Client: The target is peptide deformylase: MALRKIVEQGEECLTKVCRPVEAFNRRLHDLLDDMAETLQNANGAGLAAPQVGVLRRACLVLDEKTEQYLELVNPVIIQQSGEQTGLEGCLSVPGKWGIVTRPNHVRVRAQDRNGKWFEVEGEGLTARAFCHEIEHLDGHLYTEHIDHFLTEEELRDYLEAEEQEAE

The starting antibody Fv is: VH: QVQLVQSGAEVKKPGASVKVSCKASGYTFTSYSIHWVRQAPGQGLEWMGRIRPKYDVTKYAPRLQDRVTMTRDTSTSTVYMELSSLRSEDTAVYYCARSFGIFFAMNYWGQGTTVTVSS VL: DVVMTQSPLSLPVTLGQPASISCKSSQSPPNYQFLHNMNWFQQRPGQSPRRLIYELFFRDSGVPDRFSGSGSGTDFTLKISRVEAEDVGVYYCMQVQFFPLTFGQGTRLEIK

Structure prediction before any mutation:
């Protein structure tokens, strides 16, 4: 396993549509292992293969319920419902954050690292991450959904509000 | 206002178990993680683990994972930390502390519970 | 485990003078922004710890602006621009990025 360099906005691979994974071999397993280490090190909620320069339809999403990374190969959103509006950032757009509206509940069909199909549902942060990472596989960044990047003061105020409770 | 109120001091013999409670109030209990951190006399802080009450998901420090169990009771907004097979080295002040989700550090702390392990 | 190494471990400071506390992590975090999950805590004598700084830079609510955090790579710093008597205590850095969560050894700040 090794840390991989995260590709930043402006790099061509982030704008390309990724090809399906057809071979479920050691190279895929090494990619997923490296992506997991890279994501852990960056303390992120998800990572897509194009963000490490690999144009294949594979991504990782943190499952908030289990605190484990879901390995999603050839993922497709098959259902979505509800709405949530909140903070998004991207490891490929470092130091910048925006407010994005996403479905609150998302169901994904994908393959595991051995090519076996499965379905998984997520809500809240996990649903947001599903949408975010699958868009990367189609060459899209979350910045397409925002009005502006938050200032440092706006970000601090948002984070403080997230930690405060209504009395 | 956010409060974490812990159970009182305990004196235990080696080999026994201790169960410390942490009662939360002033916020939506299931929306936040509760961590346990201990501090041996004259020493620094040691993270023991955390529980997410919403999903009853725990993570324990590897050094303690065979001896520590964290549970919660959502009806009373209370988290419990149980440490078994106590040793003299477990003598410490035990703190519970709240964090938002899994990305934020602890921002509210309990008053601490002194556990003394002596023969 | 990630080891957080603080220096100095003991820091006597004259009232009104600046203080600086260093914290180094044993692992080089890659391409960080402000989500390092590096945090600073203050523990006054006889009290529970209190969060001062979160996400490397942001002061917690009610923390005076004389406290500031900075850092990059593996090197992080807490600064107090003018030390006051109420600042006496032990200061801990803490990382939440790697499992398990780890604290520095603590820096005892004293008025000389």
């Amino acid at each position: 396993m090794a840390l991989r360099k995260i590709v930043e906005q402006g790099e061509e691979c982030l704008t390309k549509v990724c090809r399906p994974v057809e071979a479920f071999n050691r190279r895929l397993h090494d990619l997923l292992d490296d992506m997991a280490e890279t994501l852990q090190n960056a303390n992120g909620a998800g990572l897509a293969a194009p963000q490490v320069g690999v144009l294949r339809r594979a991504c990782l999403v943190l499952d908030e319920k289990t605190e484990q990374y879901l390995e999603l190969v050839n993922p497709v959103i098959i259902q979505q419902s509800g709405e949530q509006t909140g903070l998004e950032g991207c490891l490929s757009v470092p130091g910048k954050w925006g407010i994005v509206t996403r479905p609150n509940h998302v169901r994904v069909r994908a393959q595991d690292r051995n090519g076996k199909w499965f379905e998984v549902e997520g809500e809240g942060l996990t649903a947001r991450a599903f949408c975010h990472e699958i868009e990367h596989l189609d060459g899209h960044l979350y910045t397409e959904h925002i009005d502006h990047f938050l200032t440092e003061e706006e970000l601090r105020d948002y984070l403080e509000a997230e930690e405060q409770e209504a009395e | 206002q956010v409060q974490l109120v812990q159970s009182g001091a305990e004196v235990k013999k080696p080999g026994a178990s201790v169960k410390v409670s942490c009662k939360a109030s002033g916020y939506t209990f299931t929306s936040y993680s509760i961590h346990w951190v201990r501090q041996a006399p004259g020493q620094g802080l040691e993270w023991m683990g955390r529980i997410r009450p919403k999903y009853d998901v725990t993570k324990y420090a590897p050094r303690l994972q065979d001896r520590v169990t964290m549970t919660r009771d959502t009806s009373t907004s209370t988290v419990y930390m149980e440490l078994s097979s106590l040793r003299s080295e477990d003598t410490a002040v035990y703190y519970c502390a709240r964090s938002f989700g899994i990305f934020f550090a602890m921002n509210y702390w309990g008053q601490g519970t002194t556990v003394t392990v002596s023969s | 485990d990630v080891v957080m190494t603080q220096s100095p471990l003991s820091l006597p400071v004259t009232l009104g003078q600046p203080a600086s506390i260093s914290c180094k992590s044993s692992q080089s975090p890659p391409n960080y922004q402000f989500l390092h999950n590096m945090n600073w805590f203050q523990q006054r004598p006889g009290q529970s710890p209190r969060r001062l700084i979160y996400e490397l830079f942001f002061r917690d609510s009610g923390v005076p602006d004389r406290f500031s955090g900075s850092g990059s790579g593996t090197d992080f710093t807490l600064k107090i621009s003018r030390v006051e008597a109420e600042d006496v205590g032990v200061y801990y850095c803490m990382q939440v990025q790697f499992f398990p969560l780890t604290f520095g050894q603590g820096t005892r700040l004293e008025i000389k």

How does it sit?

Consultant: Numbering each chain sequentially, heavy-chain Arg50 and Arg52 form salt bridges with target Glu67 and Glu64. Heavy-chain Phe100 and Phe104 and light-chain Tyr54 and Phe58 lie against the target's helical stretch from Glu152 to Glu163, while light-chain Gln97 hydrogen-bonds to the backbone of target Asn41. All structures and outcomes here are computed predictions, untested by experiment.

Client: What does light-chain Pro29Gly do?

Consultant: It is predicted to be neutral, so the parent, our best design so far, stays. This CDR-L1 proline has no lasting target contact, and glycine only grazes target Asn41.

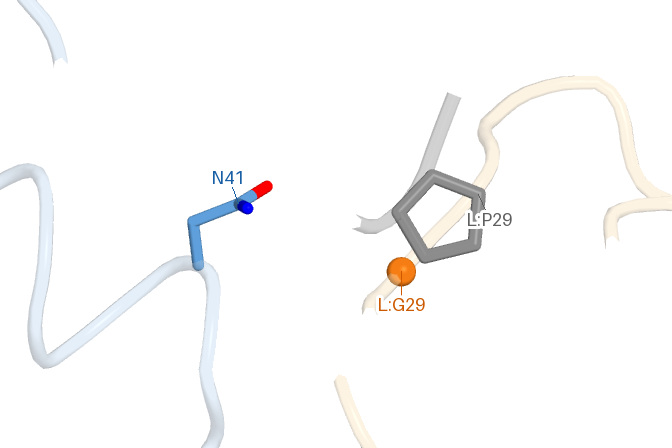
Light-chain Pro29Gly near target Asn41, with the old side chain gray, the new one orange and target residues blue. Only one of the repeated predictions is pictured each time, with dashes for its possible hydrogen bonds; only those that persist from model to model count as bonds in the text.

Client: And next door, light-chain Pro30His?

Consultant: Predicted affinity falls. Proline brushes target Asn41, whereas histidine brushes Ala42. Contacts appear elsewhere, so the drop has no obvious explanation; proline's rigidity may support the loop.

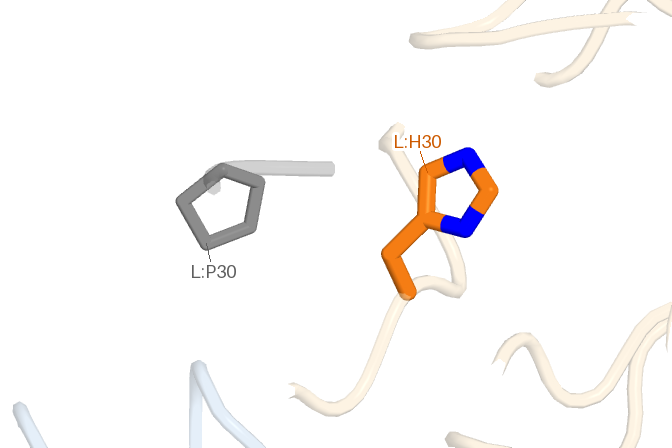
Light-chain Pro30His, with the old binder superimposed on the new pose.

Client: How about heavy-chain Lys59His?

Consultant: Predicted affinity holds level, and the parent stays. A marginal CDR-H2 contact with target Glu67 disappears and the pose shifts. Target Glu163 trades its salt bridge with light-chain Arg51 for one with heavy-chain Arg98, so gains and losses may cancel.

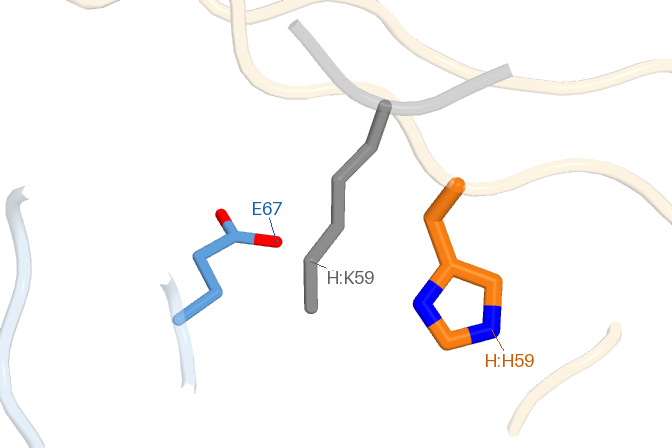
Heavy-chain Lys59His beside target Glu67.

Client: What happens with light-chain Phe34Pro?

Consultant: It is predicted to be beneficial, and this variant becomes the parent. Phenylalanine skims target Trp97; proline skims Gly95 and Leu155 as well. Heavy-chain Tyr32 also gains a hydrogen bond to the backbone of target Glu162. With such faint direct contacts, proline may act by restraining CDR-L1.

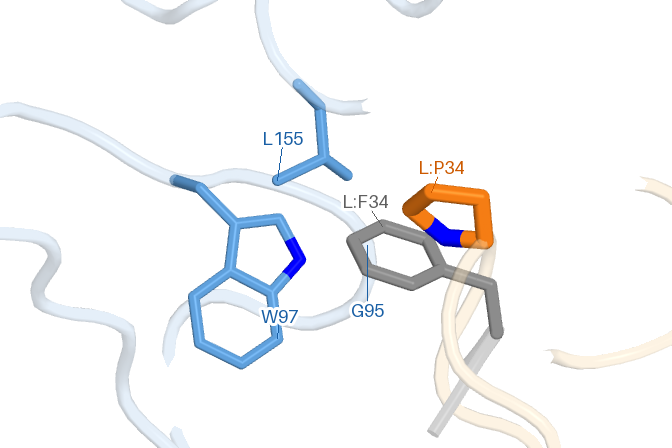
Light-chain Phe34Pro with target Gly95, Trp97 and Leu155.

Client: And heavy-chain Arg98Tyr?

Consultant: That is expected to hurt. In the parent, this CDR-H3 arginine hydrogen-bonds to the backbone of target Glu163, while tyrosine finds no stable partner. Removing a positive charge near the target's acidic end probably contributes.

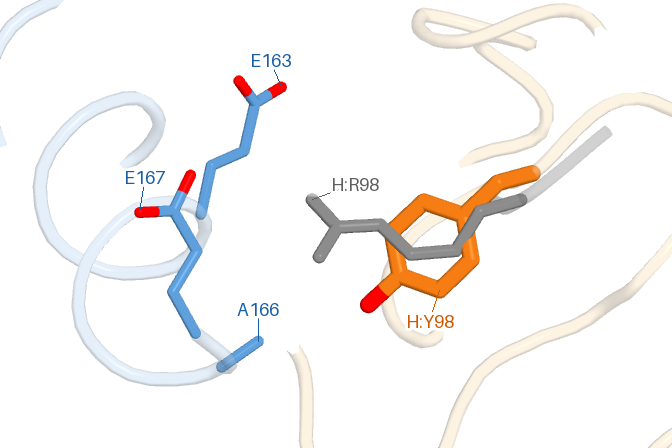
Heavy-chain Arg98Tyr with target Glu163, Ala166 and Glu167.

Client: What about heavy-chain Arg50Lys?

Consultant: This variant is expected to be a much weaker binder. Both residues form a salt bridge with target Glu67, so charge alone cannot explain it. Elsewhere, hydrogen bonds to the backbone of target Glu162 and Glu163 vanish, although new salt bridges form. Arginine's longer, flat-ended side chain may set a geometry that lysine cannot reproduce.

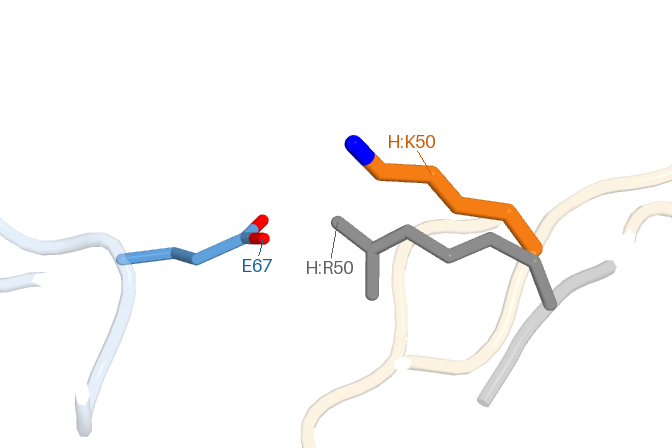
Heavy-chain Arg50Lys beside target Glu67.

Client: How does heavy-chain Tyr32Lys fare?

Consultant: It outperforms the parent in silico and is carried forward alongside light-chain Phe34Pro. The CDR-H1 tyrosine rests against target Glu163 and hydrogen-bonds to the Glu162 backbone; lysine only grazes those residues and Glu165. Diffuse attraction to this acidic cluster plausibly outweighs the lost contacts, even without a defined salt bridge.

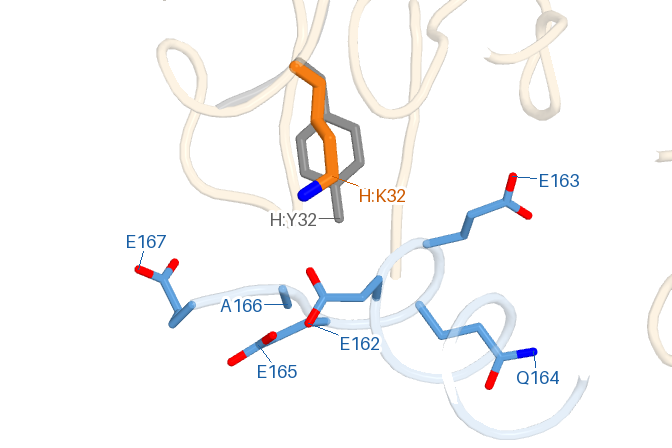
Heavy-chain Tyr32Lys alongside target residues Glu162 through Glu167.

Client: And light-chain Gln97Arg?

Consultant: It is predicted to be deleterious. This CDR-L3 glutamine hydrogen-bonds to the backbone of target Asn41 and Ala42. Arginine keeps the Asn41 bond and adds a backbone bond to target Asn43, but the Ala42 bond goes, as does the bond between light-chain Val96 and target Asn43. Glutamine seems to fit this backbone better.

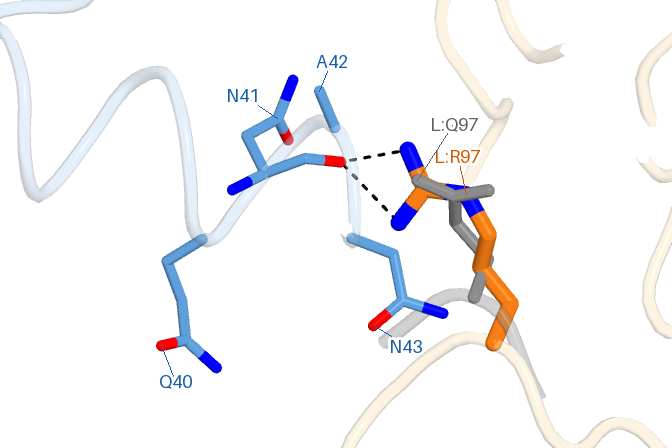
Light-chain Gln97Arg with target Gln40, Asn41, Ala42 and Asn43.

Client: What does heavy-chain Phe100Leu change?

Consultant: Predicted affinity is about the same, so the edit is not kept. Leucine lies against target Glu162 and Glu163 as phenylalanine does, suggesting that this CDR-H3 contact does not need an aromatic ring.

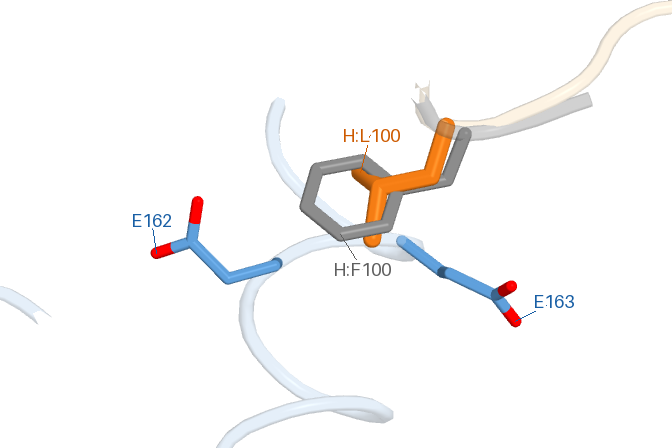
Heavy-chain Phe100Leu beside target Glu162 and Glu163.

Client: And light-chain Leu35Asn?

Consultant: It underperforms in silico. Leucine has no persistent target contact in this parent, and asparagine just reaches target Trp97. Heavy-chain contacts with target Ala166 and Thr66 are lost, so the effect may be indirect, perhaps through poorer hydrophobic support of CDR-L1.

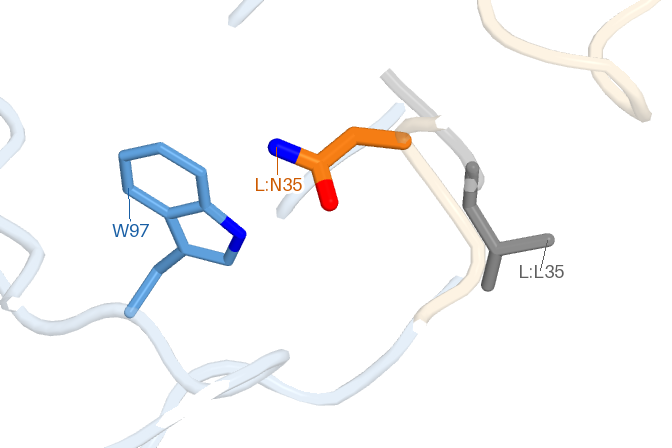
Light-chain Leu35Asn near target Trp97.

Client: What about heavy-chain Lys32Asn?

Consultant: Predicted affinity falls sharply. Lysine's light contacts with target Glu162, Glu163 and Glu165 give way to a glancing one with Ala166, and heavy-chain Lys54 and Tyr55 lose their bonds to target Glu123. Short, neutral asparagine offers neither lysine's charge nor tyrosine's broad surface, which may explain the result.

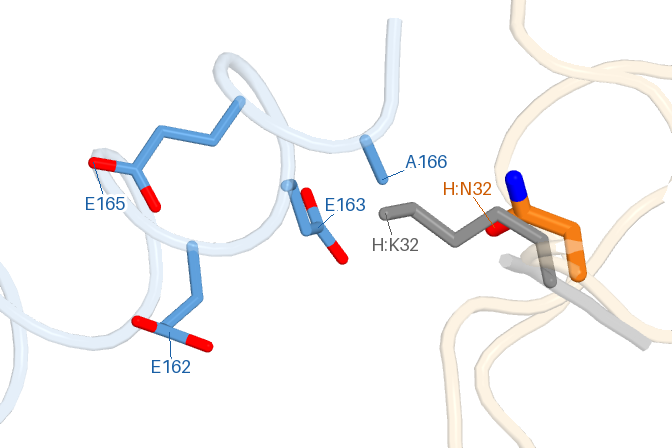
Heavy-chain Lys32Asn with target Glu162, Glu163, Glu165 and Ala166.

Client: How does heavy-chain Tyr27Trp compare?

Consultant: It is predicted to be neutral, leaving the parent in place. Either ring rests on target Ala166, though neighboring heavy-chain Thr28 loses a hydrogen bond to that residue's backbone. The extra bulk apparently adds little.

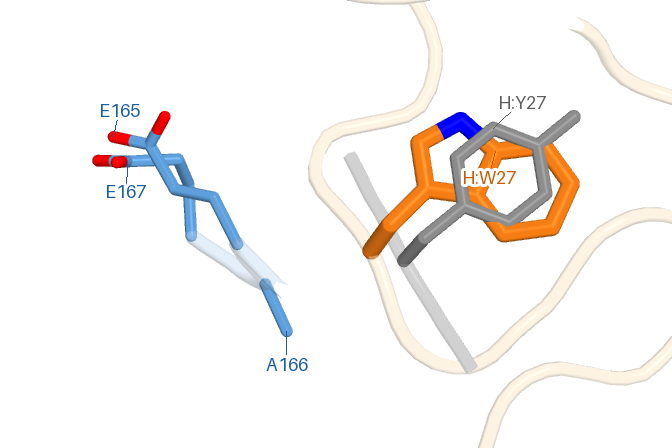
Heavy-chain Tyr27Trp with target Glu165, Ala166 and Glu167.

Client: And light-chain Gln97Trp?

Consultant: This is expected to be a weaker binder. Tryptophan makes a backbone hydrogen bond with target Asn43 but gives up glutamine's bonds to Asn41 and Ala42. As with arginine, a larger side chain seems to disturb a close polar fit.

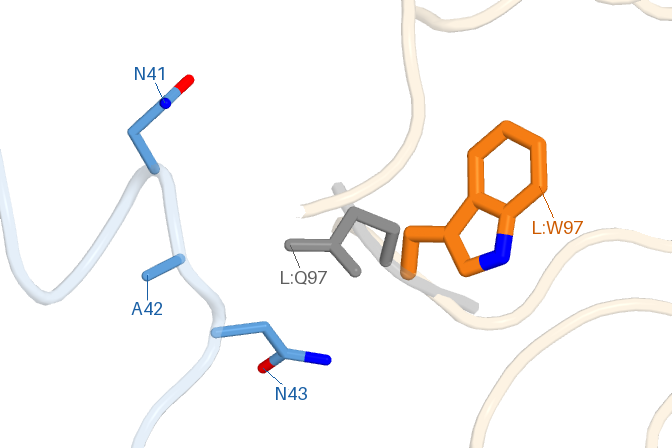
Light-chain Gln97Trp with target Asn41, Ala42 and Asn43.

Client: What does light-chain Phe58Trp do?

Consultant: It roughly matches the parent in silico and is not adopted. Tryptophan preserves the CDR-L2 packing against target Leu155, Arg156 and Leu159 and adds a hydrogen bond to Glu152. Lost heavy-chain contacts with target Ala166, Thr66 and Asn43 may offset that gain.

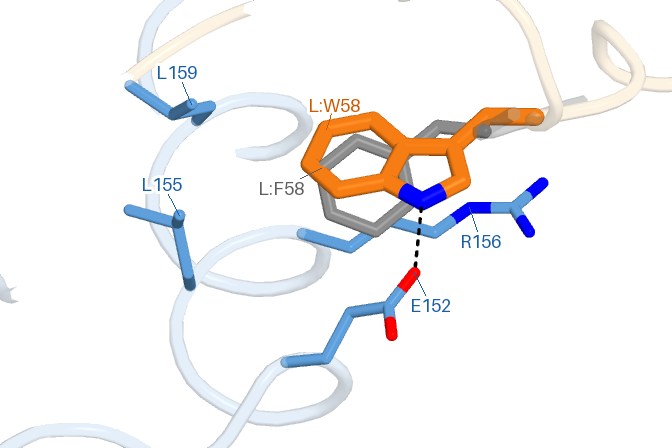
Light-chain Phe58Trp with target Glu152, Leu155, Arg156 and Leu159.

Client: Which design is best overall?

Consultant: The variant combining light-chain Phe34Pro/heavy-chain Tyr32Lys, which is expected to be a much stronger binder than the start and has a confidently modelled interface. Its sequence is: VH: QVQLVQSGAEVKKPGASVKVSCKASGYTFTSKSIHWVRQAPGQGLEWMGRIRPKYDVTKYAPRLQDRVTMTRDTSTSTVYMELSSLRSEDTAVYYCARSFGIFFAMNYWGQGTTVTVSS VL: DVVMTQSPLSLPVTLGQPASISCKSSQSPPNYQPLHNMNWFQQRPGQSPRRLIYELFFRDSGVPDRFSGSGSGTDFTLKISRVEAEDVGVYYCMQVQFFPLTFGQGTRLEIK

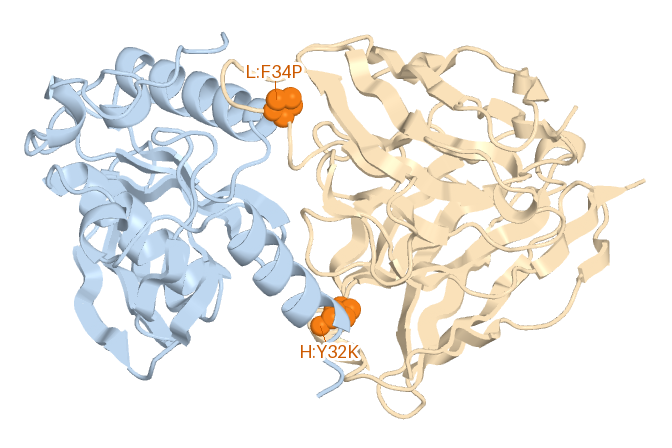
The whole final complex, with the target pale blue, the binder pale orange, and the side chains of light-chain Phe34Pro/heavy-chain Tyr32Lys as orange spheres.

Client: So what does this target want from a binder?

Consultant: The predictions favor positive charge facing its acidic patches. Heavy-chain Arg50, Arg52 and Lys54 pair with target Glu67, Glu64 and Glu123, while heavy-chain Lys32 and Arg98 and light-chain Arg51 sit around target Glu163.

They also favor hydrophobic side chains along the target's helix, from light-chain Tyr54 and Phe58 and heavy-chain Phe100 and Phe104, with tryptophan tolerated at light-chain 58 and leucine at heavy-chain 100. In the light chain, glutamine at 97 suits the backbone of target Asn41 and Ala42, and proline is preferred at 30 and 34, perhaps for loop shape.

They argue against bulky replacements at light-chain 97, asparagine at light-chain 35 or heavy-chain 32, and tyrosine at heavy-chain 98. At heavy-chain 50 they favor arginine itself, as lysine fares far worse despite keeping the salt bridge.